# Tuning an antibody against a halobacterial output domain

A lone phenylalanine sits among the glutamates of an acidic helix in our target, a halobacterial output domain-containing protein from Halobacteria. That helix, the loop after it and a nearby strand make up most of the site facing an antibody Fv.

Target sequence: MTTPSTRVVEAVAEFRDVDPAELPPLYDVVDPDALDALFDSTGTSSSRREGTVEFVYAGIFVRVDASGGVELTSAADPE

Starting Fv: VH: QVQLQQSGPELVKPGASVKISCKASGYTFTNRSISWVKQRPGEGPEWIGRIQPYEGKTSSTGKFKDKATLTADKSSNTAYIHLSSLTSEDSAVYFCARKGFGFSPDYWGQGTTLTVSS VL: DIQMTQSPASLSASVGEAVTITCRLSENANNYVAWYQQKQGKSPQLLVYRASDLEEGVPSRFSGSGSGTQFSLKINSLQPEDFGTYYCQHSSVRSSTFGGGTKLEIK

Modelled complex:
């Protein structure tokens, strides 16, 4: 089971063409445990919510939606 | 819903070149790499390489480095593989696939059959 | 280059039985190992990624496990629709390698 924080690191690593270990720590910009907790689905009786989490990580605008989808846009080269 | 739509079958002569397209929809094209995979009849898949469309960065196996050139067009959400100096060994089905979590291809195109015939 | 040795090359089993397919890597690798099912004439379909994560929509009778150099796909309670060829794959940001495949026939 891939956590949201892992999905973000992998997506950004792929976007930047680097190994995940070469990226700065995610905790420099967000609390990974808090991010993972926000993604807790209805299967655990946690709250149901609509919304997104947005932040900049390794020069990339990251958006995580309620379904755990990860969207990326370069902070320096938007679309 | 994610879709990868590939161009149609190709019948070409040895020595020629061919360009196969893979049009992506249902997601942000620049967020994920597109991988290309070769599969000859009766054989398993063989990974060729991938392109990250954001800046056009590519990687490929040494076997395909001089055979295949990968490009992408962000304005049309389309990835391409260009195969050169074709021989009968290049006859195969070619798939494009989007890289998902764990760097694993999750959505695949329908495949494009290339036949290289004298 | 990582080599992947997949076994068995072919397998025959009855509906309701359990089977295990294995994939051995030539060197220690991270857990970026995936498993695919391919029906004749179709593109491969992802079953498991990151060694043990089940792709959405895949029946829970499929499970992946392993680490290091040895990874396995288990299919519990085989169904008629499970026949086909199965492949393991190791992936990284820049490279990928498939196993040789396992042809699964249902008796």
């Amino acid at each position: 089971m891939t956590t949201p924080s892992t999905r973000v690191v992998e997506a950004v690593a792929e976007f930047r063409d680097v190994d995940p270990a070469e990226l700065p720590p995610l905790y420099d910009v967000v609390d990974p445990d808090a991010l993972d907790a926000l993604f807790d689905s209805t299967g655990t009786s946690s709250s149901r919510r609509e919304g997104t989490v947005e932040f900049v990580y390794a020069g990339i605008f990251v958006r995580v939606d309620a379904s755990g989808g990860v969207e990326l846009t370069s902070a320096a080269d938007p679309e | 819903q994610v879709q990868l739509q590939q161009s149609g079958p190709e019948l070409v002569k040895p020595g020629a070149s061919v360009k196969i397209s893979c049009k992506a929809s249902g997601y942000t094209f620049t967020n994920r790499s597109i991988s290309w995979v070769k599969q000859r009849p009766g054989e398993g898949p063989e990974w060729i390489g991938r392109i990250q469309p954001y800046e056009g960065k590519t990687s490929s196996t040494g076997k395909f480095k001089d055979k295949a050139t990968l490009t992408a067009d962000k304005s049309s959400n389309t990835a391409y593989i260009h195969l050169s100096s074709l021989t009968s060994e290049d006859s195969a089905v070619y798939f494009c696939a989007r890289k998902g979590f764990g760097f694993s291809p999750d959505y695949w195109g329908q495949g494009t059959t290339l036949t290289v015939s004298s | 280059d990582i080599q992947m040795t997949q076994s068995p090359a072919s397998l025959s089993a009855s509906v309701g039985e359990a089977v295990t397919i294995t994939c051995r890597l030539s060197e220690n690798a991270n857990n970026y190992v995936a498993w695919y099912q391919q029906k004749q004439g179709k593109s491969p379909q992802l079953l498991v990624y990151r060694a043990s994560d089940l792709e959405e929509g895949v029946p829970s009778r499929f499970s992946g496990s392993g680490s290091g150099t040895q990874f396995s796909l288990k299919i519990n309670s085989l169904q008629p629709e499970d026949f086909g060829t199965y492949y393991c794959q190791h992936s990284s940001v820049r490279s990928s390698t498939f196993g040789g495949g396992t042809k699964l026939e249902i008796k």

All structures and outcomes here are predicted, not measured. H: and L: mark the heavy and light chains, unprefixed residues are the target's, and numbering is sequential along each chain. Each candidate is compared with the parent sequence, the best design so far.

## Candidate 1

H:S33→G ranks far lower. This CDR-H1 serine hydrogen-bonds to E14 through both its backbone and its side chain, and the glycine variant cannot be placed reliably. Losing the hydroxyl, and perhaps loosening the loop, is the likely cost.

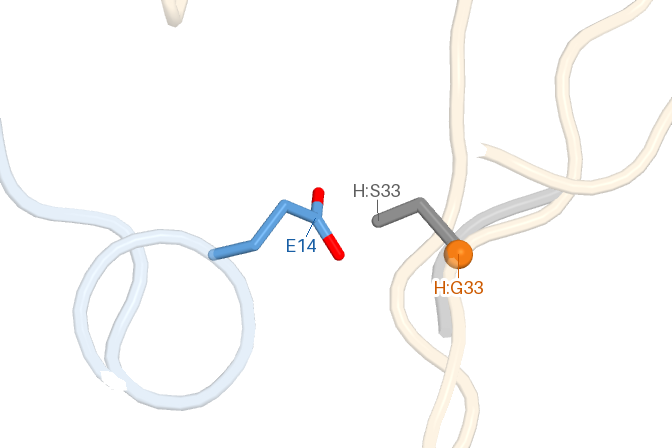
H:S33→G overlaid on the parent pose near E14, with the old side chain gray, the new orange and target residues blue. Only one of the repeated predictions is pictured each time, with dashes for its possible hydrogen bonds; only those that persist from model to model count as bonds in the text.

## Candidate 2

With H:Y54→K/L:R50→Y, predicted binding is essentially unchanged. The lysine keeps the tyrosine's contact with F15 but loses S74. L:Y50 trades a salt bridge to E10 for a hydrogen bond and lies against T2, T6 and E10. Gains and losses may cancel, and neither change is kept.

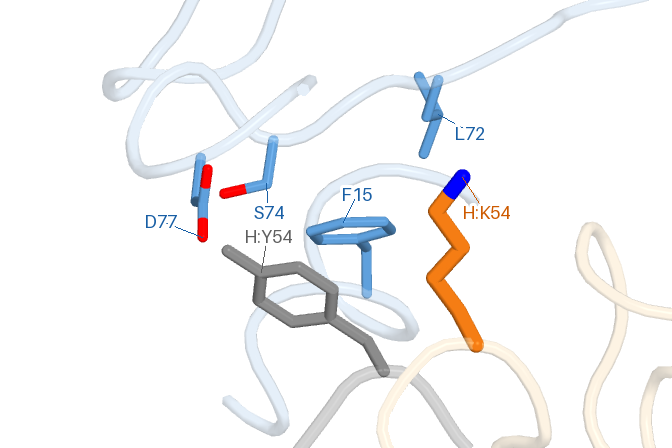
H:Y54→K with F15, L72, S74 and D77.

## Candidate 3

H:G102→K brings a large predicted loss. The CDR-H3 glycine hydrogen-bonds to E10 through its backbone, whereas lysine yields no convincing complex. A long side chain probably fits poorly this close to the helix, however suitable its charge.

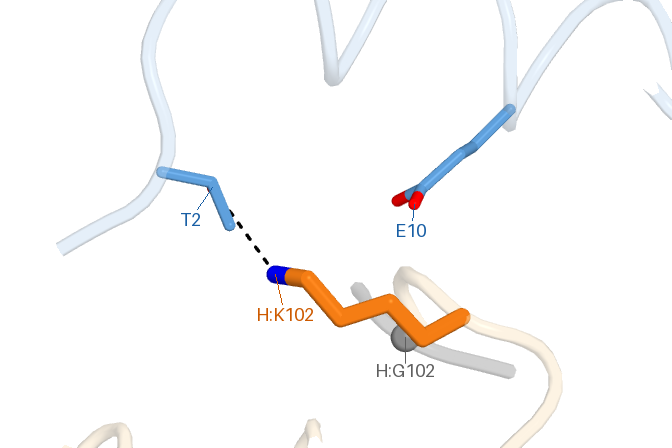
H:G102→K beside T2 and E10.

## Candidate 4

H:T28→R scores far below the parent sequence. The CDR-H1 threonine has no consistent target contact, yet arginine leaves the binding mode uncertain. The contacts do not explain this.

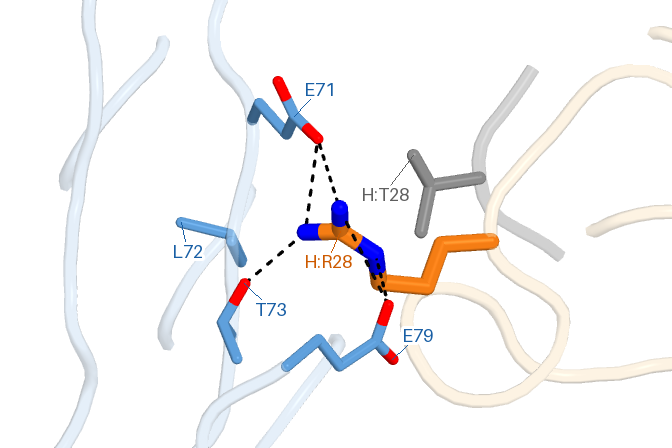
H:T28→R near E71, L72, T73 and E79.

## Candidate 5

H:Y54→F/L:R94→V is predicted to bind much more weakly, with no dependable pose. The ring against F15 and S74 loses its hydroxyl, while CDR-L3 loses an arginine that forms a salt bridge with D17 and hydrogen-bonds to its backbone. Either change could be responsible.

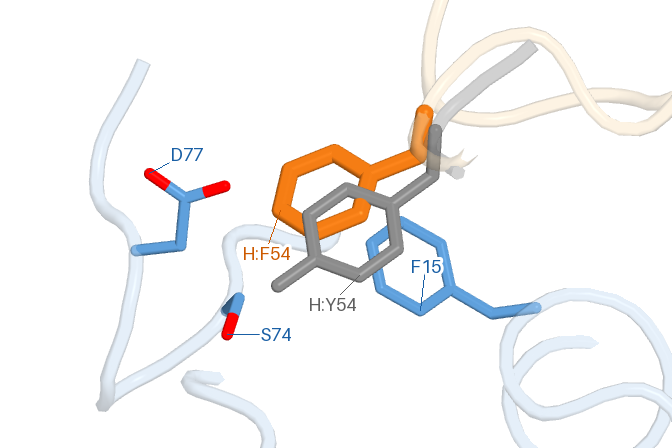
H:Y54→F overlaid on the parent pose, with F15, S74 and D77.

## Candidate 6

L:D53→V/L:R94→V ranks far lower, and its placement is unresolved. L:D53 only grazes M1 and T2, while L:R94 engages D17 directly. Suspicion falls on the valine shared with candidate 5, though it is not tested alone.

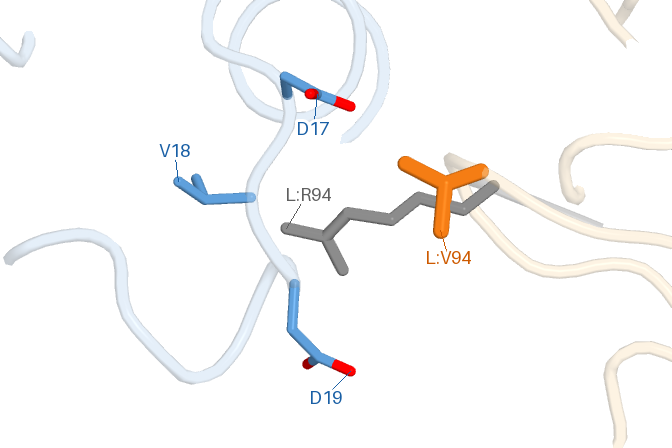
L:R94→V beside D17, V18 and D19.

## Candidate 7

Predicted binding is sharply reduced by H:F103→N. The CDR-H3 ring rests on E10, E14 and P20, and no credible arrangement emerges without it. A small polar amide presumably cannot cover the proline and the glutamates' aliphatic stems.

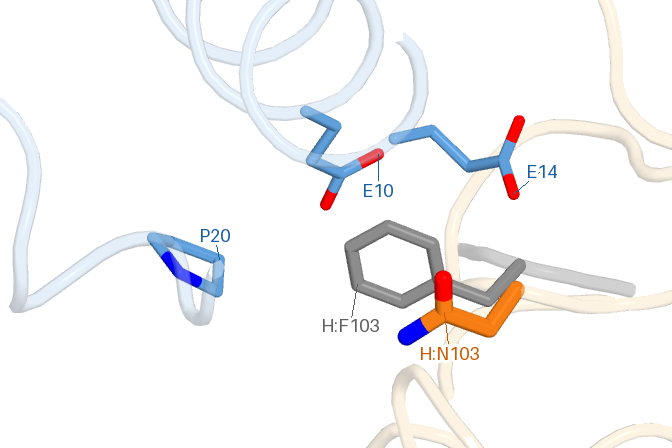
H:F103→N overlaid on the parent pose, with E10, E14 and P20.

## Candidate 8

H:R50→H scores about level with the parent sequence. A hydrogen bond replaces this CDR-H2 residue's salt bridge to D17, and L:R94 loses its bridge too. A new hydrogen bond from H:K57 to the R16 backbone may compensate. Arginine stays.

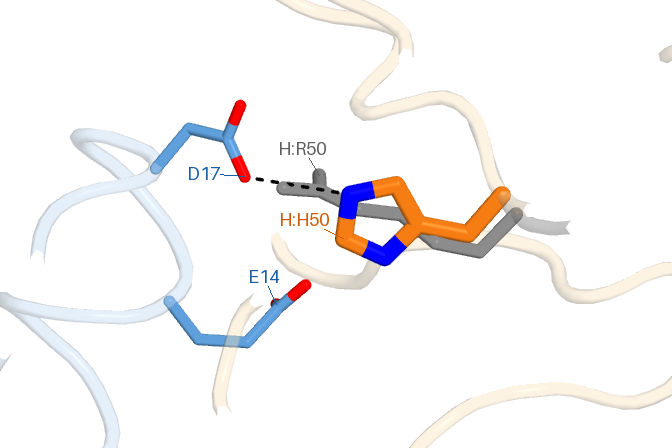
H:R50→H with E14 and D17.

## Candidate 9

H:R32→Y gives a predicted gain. The CDR-H1 arginine only brushes E14, and tyrosine has no regular target partner, but H:K99 now settles against E14. That contact also appears in candidate 2 without a gain, so the benefit may lie in loop shape. This becomes the parent sequence.

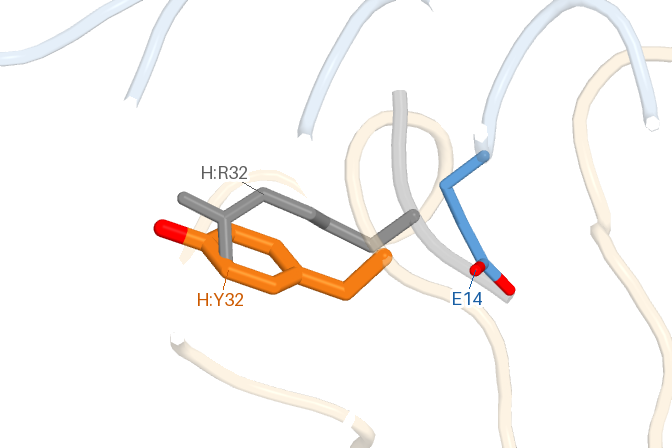
H:R32→Y near E14.

## Candidate 10

H:N31→I/H:F103→N scores far below the new parent sequence, with no trustworthy complex. Isoleucine cannot make the side-chain hydrogen bonds of H:N31, currently bonded to E71, and the ring over E10 and P20 is gone. Candidate 7 suggests that the second change could be enough.

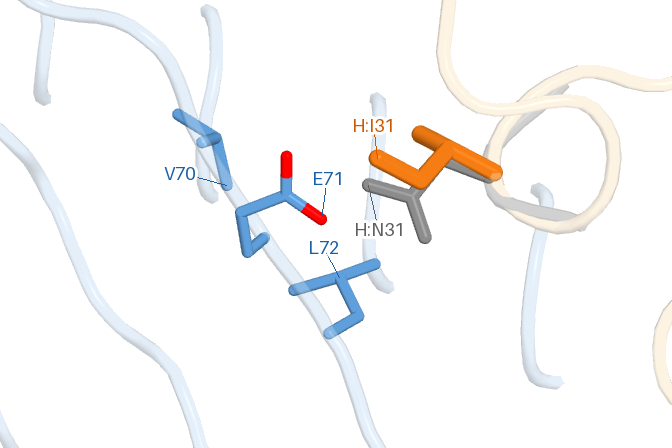
H:N31→I overlaid on the parent pose, with V70, E71 and L72.

## Candidate 11

H:F101→W leaves predicted binding about the same. Either CDR-H3 ring lies against R7, as aromatics often do with arginine. L:R50 picks up a contact with T2, but the larger ring finds no new partner and is not kept.

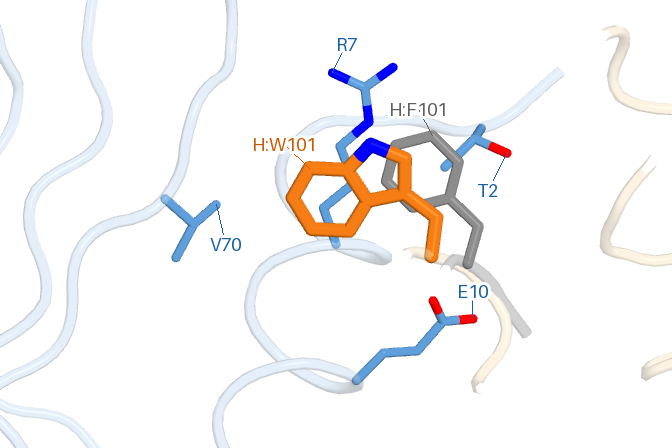
H:F101→W among T2, R7, E10 and V70.

## Candidate 12

H:N31→S is predicted to bind more tightly. Serine hydrogen-bonds to the L72 backbone in place of asparagine's bond to E71, while H:T28 gains contact with E71 and H:Y54 with T73. The shorter side chain may let the heavy chain sit closer to the strand. The change is carried forward.

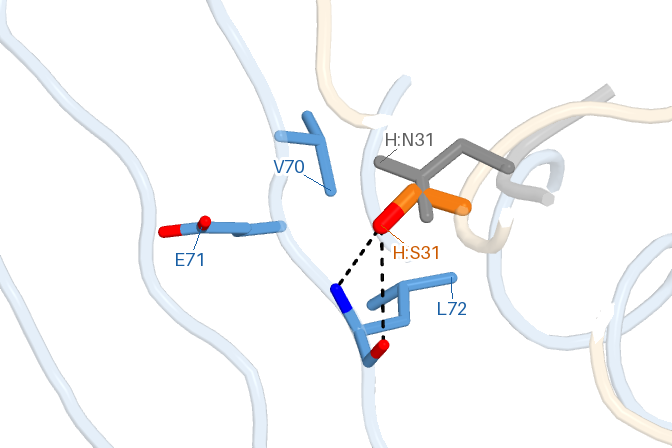
H:N31→S beside V70, E71 and L72.

## Candidate 13

L:R94→S ranks lower. Arginine lies along D17 and forms a salt bridge with it, whereas serine hardly reaches it. Since candidate 8 loses that bridge without penalty, the long side chain's packing may matter alongside its charge.

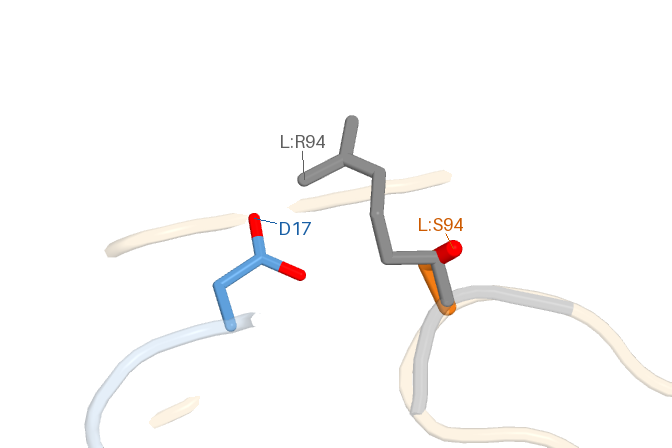
L:R94→S next to D17.

## Candidate 14

Predicted binding is improved by H:F101→W/H:G102→S. Tryptophan keeps R7 and adds hydrophobic V70, while serine's side chain takes over the E10 hydrogen bond from glycine's backbone. L:Y32 gains a hydrogen bond to E10, and framework L:Y49 one to R7. Tryptophan alone is neutral in an earlier background and serine is not tested alone, so the credit stays with the pair. Both join the parent sequence.

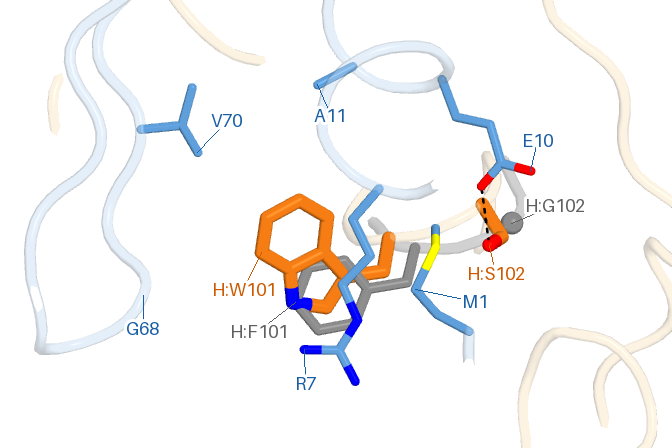
H:F101→W/H:G102→S with M1, R7, E10, A11, G68 and V70.

## Candidate 15

H:Y32→A/L:S92→E produces a large predicted loss. Faint contacts disappear, from H:Y32 to G69 and V70 and from L:S92 to E14. H:S31 also loses E71 and its L72 hydrogen bond, and H:Y54 loses T73. Alanine may leave CDR-H1 unsupported, or the acidic helix may repel glutamate; the effects cannot be separated.

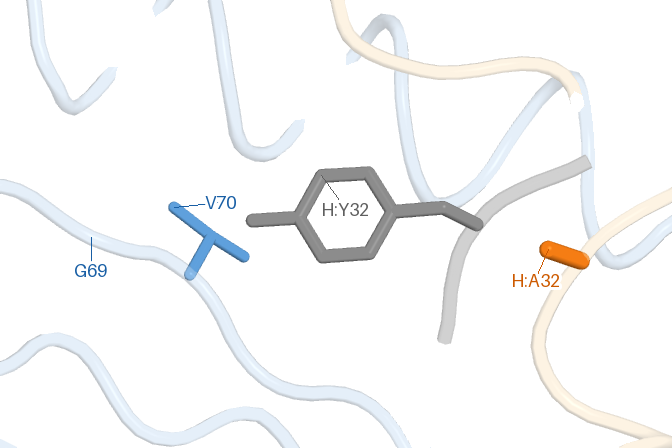
H:Y32→A near G69 and V70.

## Candidate 16

The reversion H:Y32→R scores below the parent sequence. Both residues merely skim the strand, but with arginine H:S31 loses E71 and the L72 hydrogen bond, and H:S33 no longer nestles against E14. This suggests that tyrosine helps position its neighbours, and it stays.

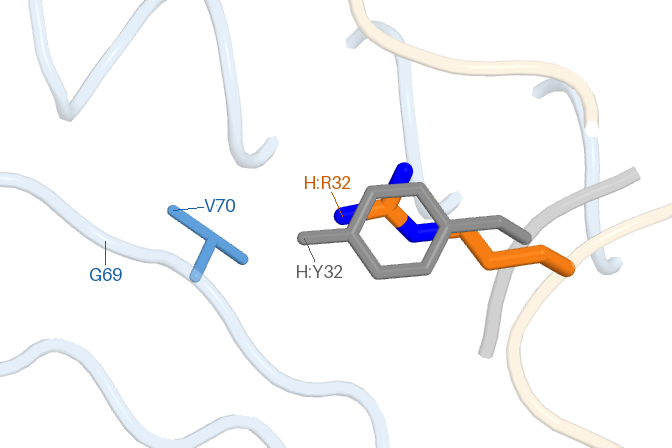
H:Y32→R near G69 and V70.

## What this target wants

The best design is candidate 14, carrying H:N31→S/H:R32→Y/H:F101→W/H:G102→S. It ranks far higher than the start, although its modelled interface is only moderately certain.

Final Fv: VH: QVQLQQSGPELVKPGASVKISCKASGYTFTSYSISWVKQRPGEGPEWIGRIQPYEGKTSSTGKFKDKATLTADKSSNTAYIHLSSLTSEDSAVYFCARKGWSFSPDYWGQGTTLTVSS VL: DIQMTQSPASLSASVGEAVTITCRLSENANNYVAWYQQKQGKSPQLLVYRASDLEEGVPSRFSGSGSGTQFSLKINSLQPEDFGTYYCQHSSVRSSTFGGGTKLEIK

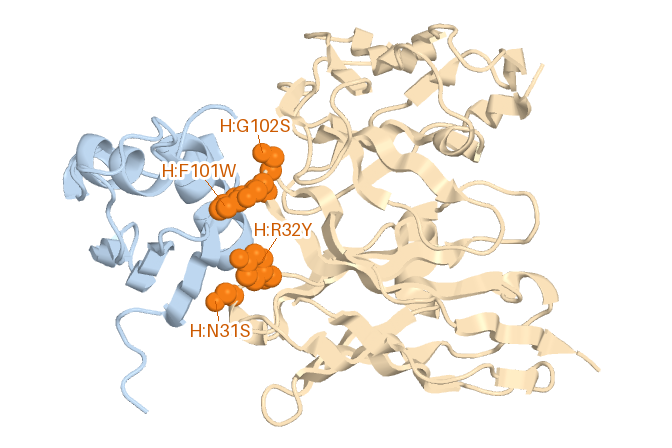
The final complex, with the target pale blue, the binder pale orange and side chains that differ from the start as orange spheres.

Along the acidic helix and loop, the predictions favor hydrogen-bond donors and well-placed positive charges. H:S102, L:Y32 and L:R50 meet E10; H:S33, H:R50 and H:K99 meet E14; and H:R50 and L:R94 meet D17. Not every salt bridge seems essential, since candidates replacing H:R50 or L:R50 hold their rank.

Aromatics supply much of the packing: H:F103 over E10, E14 and P20, H:W101 against R7 and V70, and H:Y54 on F15 and the strand. Beside that strand, the predictions favor a small hydroxyl at H:31 for the L72 backbone, with tyrosine at H:32 apparently in support.

They disfavor stripping H:S33, making H:F103 small and polar, or shortening L:R94. Adding positive charge simply because the target is acidic also fares poorly: arginine at H:28 or H:32 and lysine at H:102 each reduce predicted binding.